# Reading an antibody interface on a tyrosyl-tRNA synthetase

One helix of the target carries an asparagine that both antibody chains reach in the starting design, the heavy chain at its backbone and the light chain through a tyrosine. The target is tyrosyl-tRNA synthetase from Catellicoccus marimammalium, possibly a single domain of it, and the binder is an Fv. Every structure and binding verdict here is computed, not measured.

Target: MFKGEVEKLSKEEIDDVFAHEDHVSISNSLVNIVDLLVNTGIEPSKRQAREDIENGAIYINGRRNTDVNSVINPNDNYDGEYLIIRKGKKKYYIAKIIK

Starting design: VH: QVQLQESGAELVRPGASVKLSCKASGYTFTNFYMNWVKQRPGQGLEWIGNINFDDGDTNYNQKFKDKATLTVDKSSNTAYIQLSSPTSEDSAVYYCTRPSLGSSYWGQGTTLTVSA VL: DIQLTQSPALMSASPGEKVTMTCSASSSVSLYYWYQQKPRSSPKPWIYLPPYGHSGVPARFSGSGSGTSYSLTISSMEAEDAATYYCQQIDDLPLTFGGGTKLELK

Modelled complex:
Amino acid sequence: MFKGEVEKLSKEEIDDVFAHEDHVSISNSLVNIVDLLVNTGIEPSKRQAREDIENGAIYINGRRNTDVNSVINPNDNYDGEYLIIRKGKKKYYIAKIIK
Amino acid sequence: QVQLQESGAELVRPGASVKLSCKASGYTFTNFYMNWVKQRPGQGLEWIGNINFDDGDTNYNQKFKDKATLTVDKSSNTAYIQLSSPTSEDSAVYYCTRPSLGSSYWGQGTTLTVSA
Amino acid sequence: DIQLTQSPALMSASPGEKVTMTCSASSSVSLYYWYQQKPRSSPKPWIYLPPYGHSGVPARFSGSGSGTSYSLTISSMEAEDAATYYCQQIDDLPLTFGGGTKLELK
């Protein structure tokens, strides 16, 4: 696991991480940020997800998201192959996009 | 492929504490919540609680907070539910389940029978 | 706690018949999950409302609704659709399920 800078990894560096490891897979459809966090299992409920978003603890592909109504496009980065989610300072999730 | 493998069926006497397990495999990142669900014979589904594999953060349904203890062993990727002082009301199938976007993964269920 | 009330508790339908069952919530929810359960099996994730787009479920099944009222519809009943269906909310803890609708083949 890379410390503190996972969002700055190149697609090739993320490919190396996943070369030997399984990962959470998600569809390539647009998704509300709250639904993303709960349906991946990262958050235990929509209420907790909303609280963490509003408190500024949630980053998508390195960008802080504080709007509970945000719609996430899984195809925004990494040639549409990966979505990096951070909760707090050190908790990273990397999801592989299913096309 | 994600798999949730639950421990085998258990037959216990009332009062004899029991611990059921759910071994998770097929993914790398453990910062997610595993859920436990109870289903009594011929009845519906009840959520018991969930636990985060990474930091052990636990949420209980208040109905079960004095009955169930959820733990994880991060090194073996295994979640546990311990039932204290079982009674016939605790006889049920216990499922572990984890969300995945657009779906969810369920264990096969562990049947617990509490017999006098 | 958010309570989910499914109705009817029991229904039957002939092959080809349209089936609709409902799930009502005690407060506003975004209800995405319906499960199908057959005897001696674990519940299977069955219906997911957009935006998730997940598949693996026959096209004759659809979910709809918003706020406090949701429904699951089978456009044309088939024998294999006989099962118990549960709705689930994930908006707030404790997570809760509806009591189920048992659908039988007539």

That asparagine is N39. Target residues have no prefix, while binder residues take H: (heavy) or L: (light), numbered sequentially along each chain. Each design is made from, and compared with, the best so far, called the baseline.

## 1. H:N59W

Q: What does H:N59W do to the predicted strength of the complex?

A: It strengthens it, and this design becomes the baseline. In CDR-H2, the asparagine only grazes P44, and the tryptophan holds no lasting contact. The pose shifts, however: H:N31 gains a hydrogen bond to the Y92 backbone and H:F32 meets V24, while H:F29 leaves F18 and I94. The benefit is probably indirect.

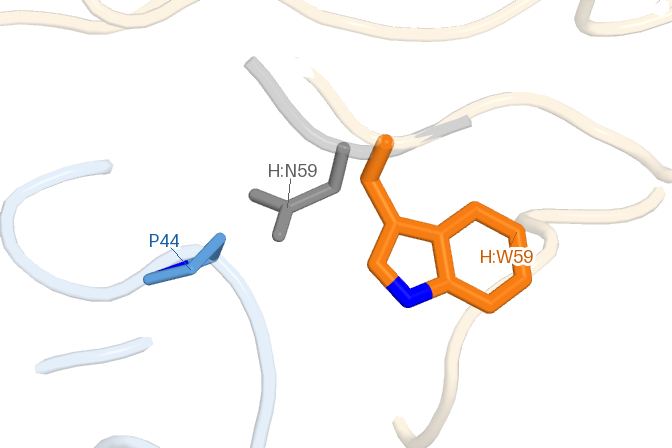
H:N59W near P44, with the old side chain in gray, the new one in orange and target residues in blue. Only one of the repeated predictions is pictured each time, with dashes for its possible hydrogen bonds; the description keeps to bonds found in a majority of the models.

## 2. H:N31L

Q: How does H:N31L stack up against the baseline on predicted binding?

A: It falls behind. This CDR-H1 asparagine hydrogen-bonds to the Y92 backbone. Leucine keeps the backbone bond and packing with Y93 and adds packing on K91, but its side chain cannot hydrogen-bond. Losing the link to Y92 is the likely cost.

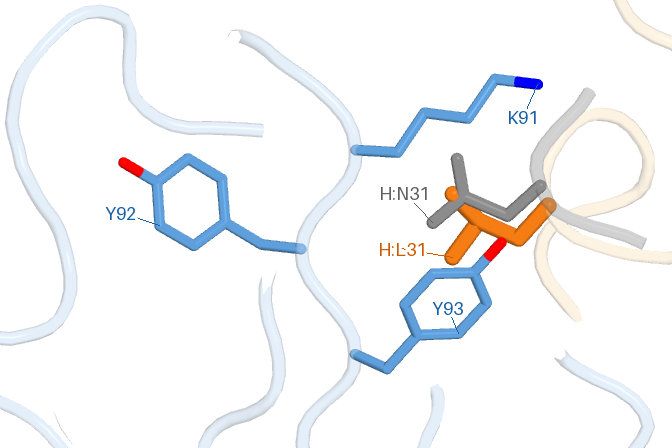
H:N31L beside K91, Y92 and Y93.

## 3. H:N31G

Q: With H:N31G, is modelled binding tightened or loosened?

A: Loosened, by the look of it. Glycine keeps only the backbone bond to Y93. The pose shifts, bringing H:Y33 onto G41, I42 and E43 but breaking the salt bridge from H:R98 to D22. Both replacements lose the Y92 bond, which suggests that asparagine's amide matters.

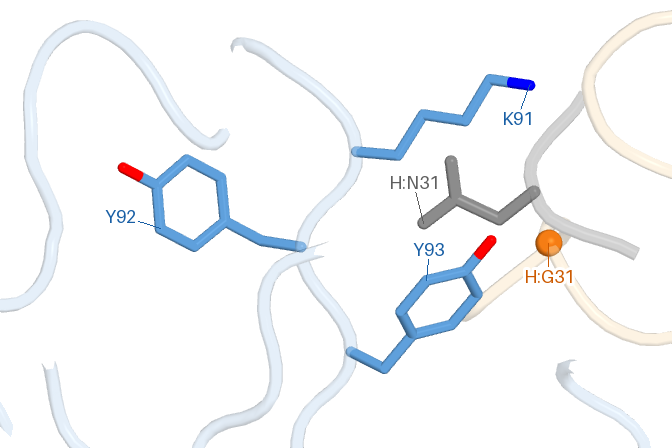
H:N31G beside K91, Y92 and Y93.

## 4. H:Y33F

Q: Is H:Y33F expected to keep, gain or lose binding?

A: It is likely to lose binding. Either ring rests against P44 from CDR-H1. The hydroxyl is the only chemical difference, and the contacts do not explain its value.

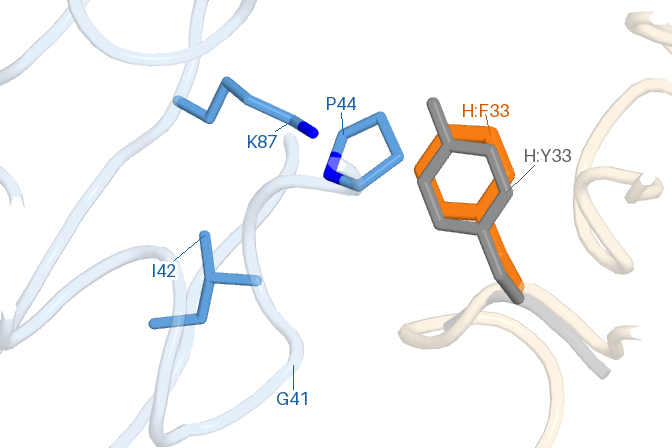
H:Y33F with G41, I42, P44 and K87.

## 5. H:D54Y

Q: Is H:D54Y worth synthesizing if the goal is tighter binding?

A: No, it is predicted to bind worse. The CDR-H2 aspartate forms a salt bridge with K91, whereas tyrosine merely lies against K90 and K91. Neighbouring H:D55 picks up a bridge to K91, apparently without making up for the lost charge.

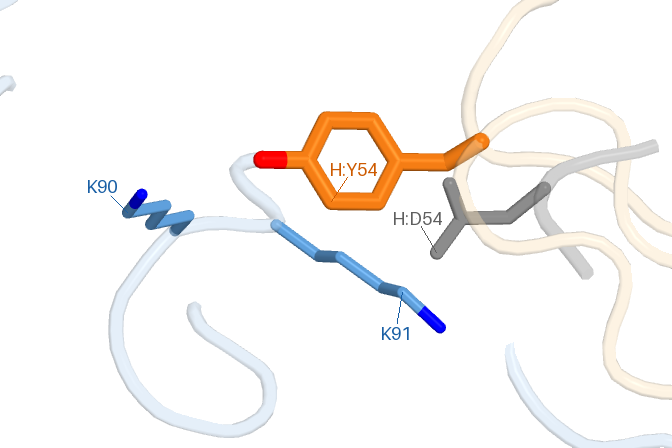
H:D54Y beside K90 and K91.

## 6. H:F32M

Q: Does H:F32M compromise predicted binding relative to the baseline?

A: Yes, it does. Methionine keeps this CDR-H1 position's contacts with V24 and Y93 and adds G41. But the pose shifts, parting H:D54 from K91 and both H:Y27 and H:R98 from D22. A rigid ring may hold the arrangement better than a flexible chain.

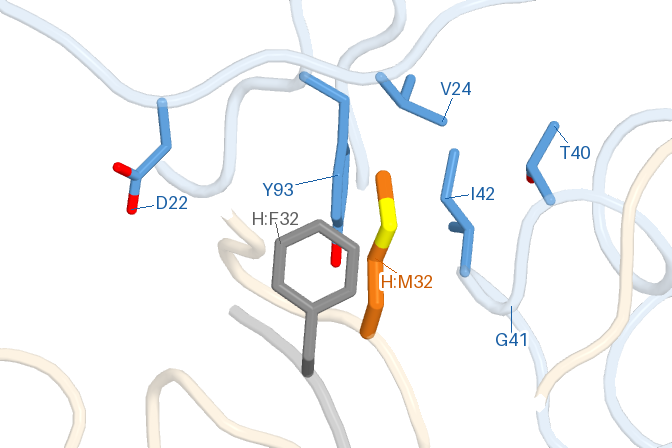
H:F32M among D22, V24, T40, G41, I42 and Y93.

## 7. H:L101W

Q: What does H:L101W do to the modelled strength of the complex?

A: It strengthens it, and the edit joins H:N59W in the baseline. In CDR-H3, leucine sits against I26, N39 and T40. Tryptophan retains those contacts and the backbone bond with N39, and also reaches S25, V31 and L36. Its broad ring plausibly covers this partly hydrophobic patch more fully, outweighing the salt bridge from L:D91 to K46 that is lost as the pose shifts.

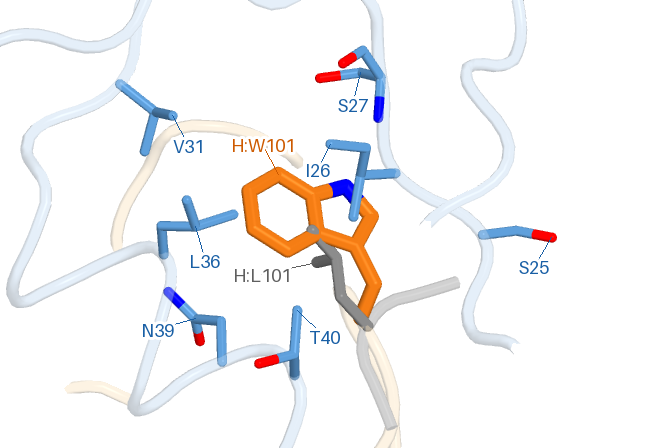
H:L101W among S25, I26, S27, V31, L36, N39 and T40.

## 8. H:N31K/L:Y52K

Q: Where does H:N31K/L:Y52K stand against the baseline on predicted binding?

A: Behind it. H:K31 stays with Y93 but gives up the Y92 bond and the packing on K91. In CDR-L2, neither residue at L:52 has a persistent target contact. The result fits the earlier losses at H:31, though the two edits cannot be separated.

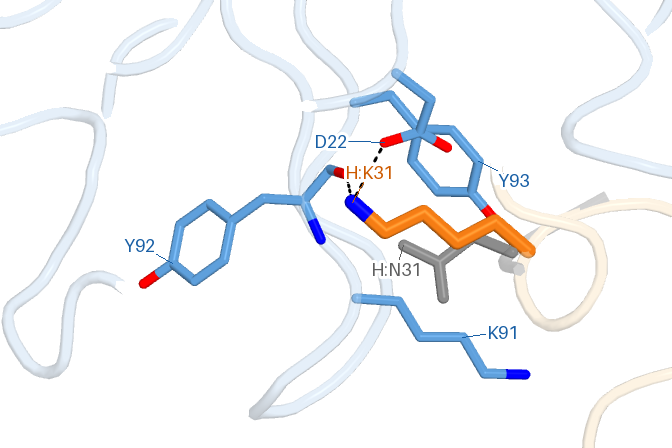
H:N31K with D22, K91, Y92 and Y93.

## 9. L:L95F

Q: Does L:L95F tighten or loosen predicted binding?

A: It loosens it greatly. Both side chains only brush P44, but nearby in CDR-L3, L:I90 and L:D91 lose their backbone bonds with K46 and R47, and L:D92 stops packing on R47. The larger ring may displace the loop, and a regained salt bridge to K46 does not rescue it.

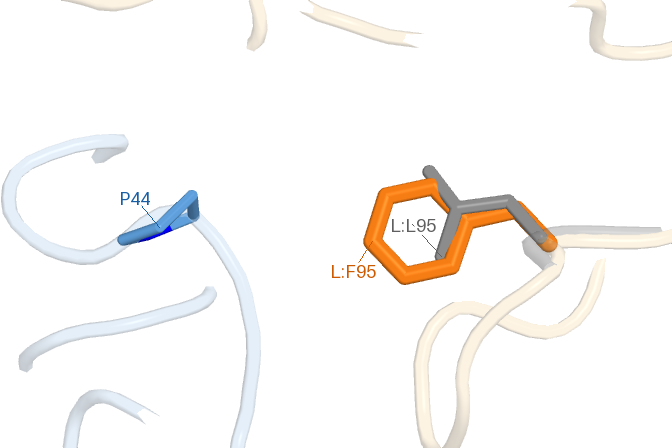
L:L95F near P44, with the old binder laid onto the new pose.

## 10. L:P50N

Q: Should we expect L:P50N to keep, gain or lose binding?

A: It is likely to keep it, and the baseline stays unchanged. Neither proline nor asparagine engages the target steadily from this CDR-L2 position. L:Y52 gains a backbone hydrogen bond to S27, to no evident advantage.

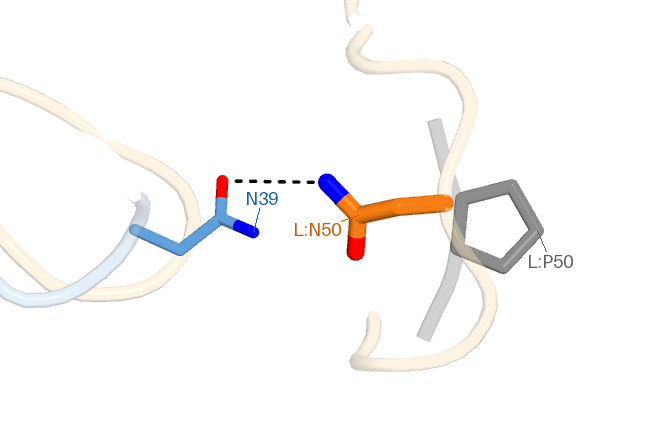
L:P50N near N39.

## 11. L:Y33F

Q: Is L:Y33F worth making for tighter binding?

A: No, the prediction is weaker binding. This CDR-L1 tyrosine hydrogen-bonds to N39, while phenylalanine, lacking the hydroxyl, hardly reaches it. The lost bond is the simplest explanation.

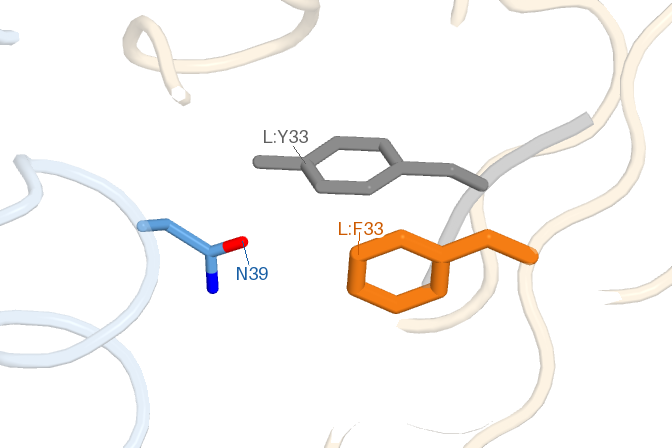
L:Y33F beside N39.

## 12. H:F29Y

Q: Does H:F29Y compromise modelled binding?

A: Yes, it compromises it. In CDR-H1, phenylalanine skims D22, and tyrosine skims H23 and I94 as well. The added hydroxyl finds no hydrogen-bond partner on the target, but these faint contacts leave the loss unexplained.

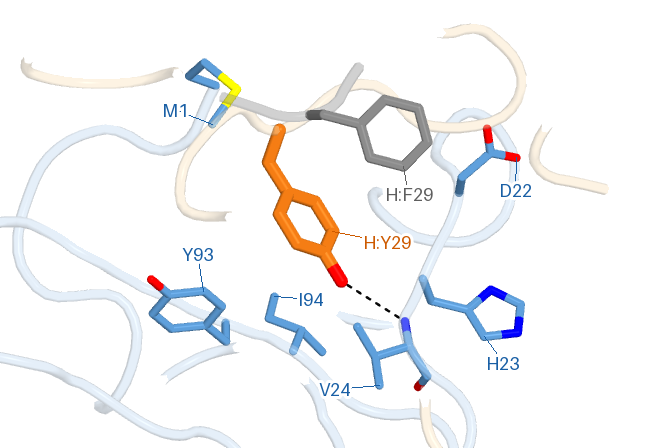
H:F29Y with M1, D22, H23, V24, Y93 and I94, the old binder laid onto the new pose.

## 13. H:N31Y/H:Y33L

Q: What does H:N31Y/H:Y33L do to the predicted strength of the complex?

A: It weakens it sharply. H:Y31 lies against M1 and Y93 but loses the hydrogen bonds to Y92 and Y93, while H:L33 still meets P44. Both positions have already fared worse when edited alone, so either edit may contribute.

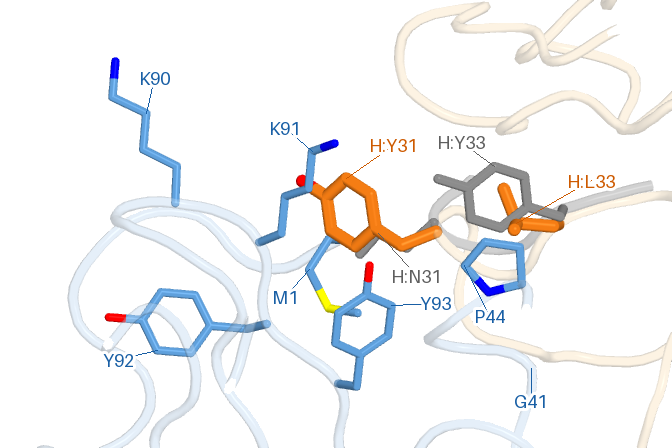
H:N31Y/H:Y33L with M1, G41, P44, K90, K91, Y92 and Y93.

## 14. H:Y27F/H:T28S

Q: How does H:Y27F/H:T28S compare with the baseline on predicted binding?

A: It comes out ahead, and both edits are carried forward. These CDR-H1 residues shed a hydroxyl and a methyl group, respectively. Both touch D22 only lightly before and after, while H:27 leaves H23 and H:N31 leaves K91. The contacts do not account for the gain, and neither edit can be credited alone.

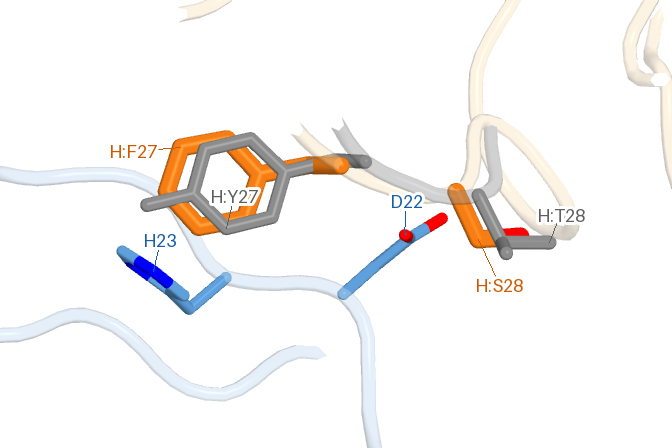
H:Y27F/H:T28S near D22 and H23.

## 15. H:S100G

Q: With H:S100G, is predicted binding tightened or loosened?

A: Loosened, and by a wide margin. Serine makes only glancing contact with V24 and N39. Glycine actually gains a backbone bond with N39, and H:R98 gains one to the T40 backbone, so the contacts do not explain the drop. Perhaps glycine makes CDR-H3 too flexible next to H:W101.

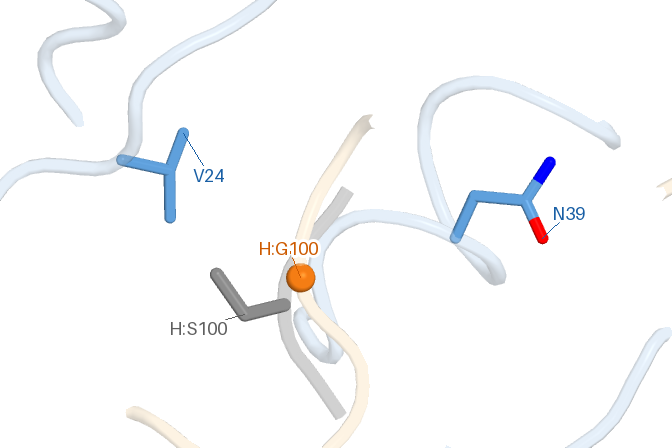
H:S100G beside V24 and N39.

## 16. L:S30F

Q: Is L:S30F expected to keep, gain or lose binding?

A: It is likely to lose binding. The CDR-L1 serine hydrogen-bonds to K46, and phenylalanine replaces that bond with packing. A small polar partner seems to suit the charged lysine better.

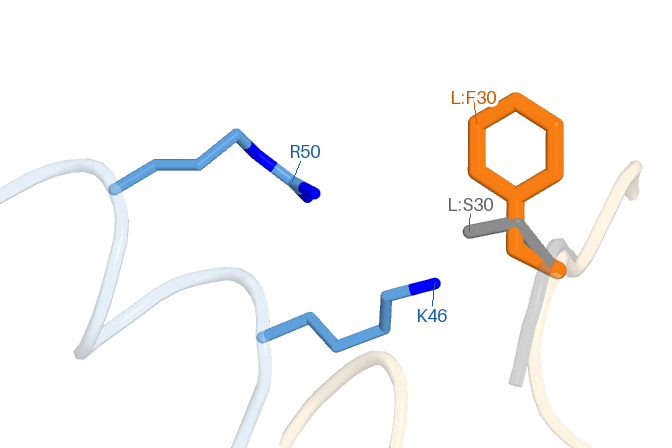
L:S30F with K46 and R50.

## What the target wants

The best design is design 14, carrying H:Y27F/H:T28S/H:N59W/H:L101W. It is predicted to bind far better than the start, with moderate confidence in the modelled interface.

Final design: VH: QVQLQESGAELVRPGASVKLSCKASGFSFTNFYMNWVKQRPGQGLEWIGNINFDDGDTWYNQKFKDKATLTVDKSSNTAYIQLSSPTSEDSAVYYCTRPSWGSSYWGQGTTLTVSA VL: DIQLTQSPALMSASPGEKVTMTCSASSSVSLYYWYQQKPRSSPKPWIYLPPYGHSGVPARFSGSGSGTSYSLTISSMEAEDAATYYCQQIDDLPLTFGGGTKLELK

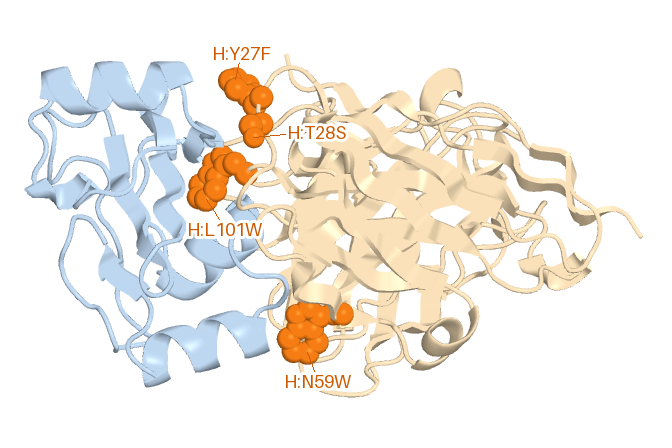
The whole final complex, with the target in pale blue, the binder in pale orange and side chains that differ from the start as orange spheres.

Around N39, the predictions favor a large aromatic at H:101, covering I26, V31 and L36 and hydrogen-bonding to S27, with a tyrosine at L:33 to bond to N39 itself. Along the strand from K91 to Y93, they favor asparagine at H:31, phenylalanine at H:32 and acidic side chains at H:54 and H:55 near K91. Against P44, they favor tyrosine at H:33.

At K46 and R47, the models favor a small hydrogen-bonding residue at L:30 and an undisturbed CDR-L3, where L:I90 and L:D91 supply backbone bonds and L:D92 forms a salt bridge with R47. At the margins, they favor tryptophan at H:59, phenylalanine at H:29 and the H:F27/H:S28 pair, for reasons the direct contacts do not reveal.

The predictions argue against trading hydrogen bonds or salt bridges for plain packing, and especially against phenylalanine at L:95, glycine at H:100 and the combination H:N31Y/H:Y33L.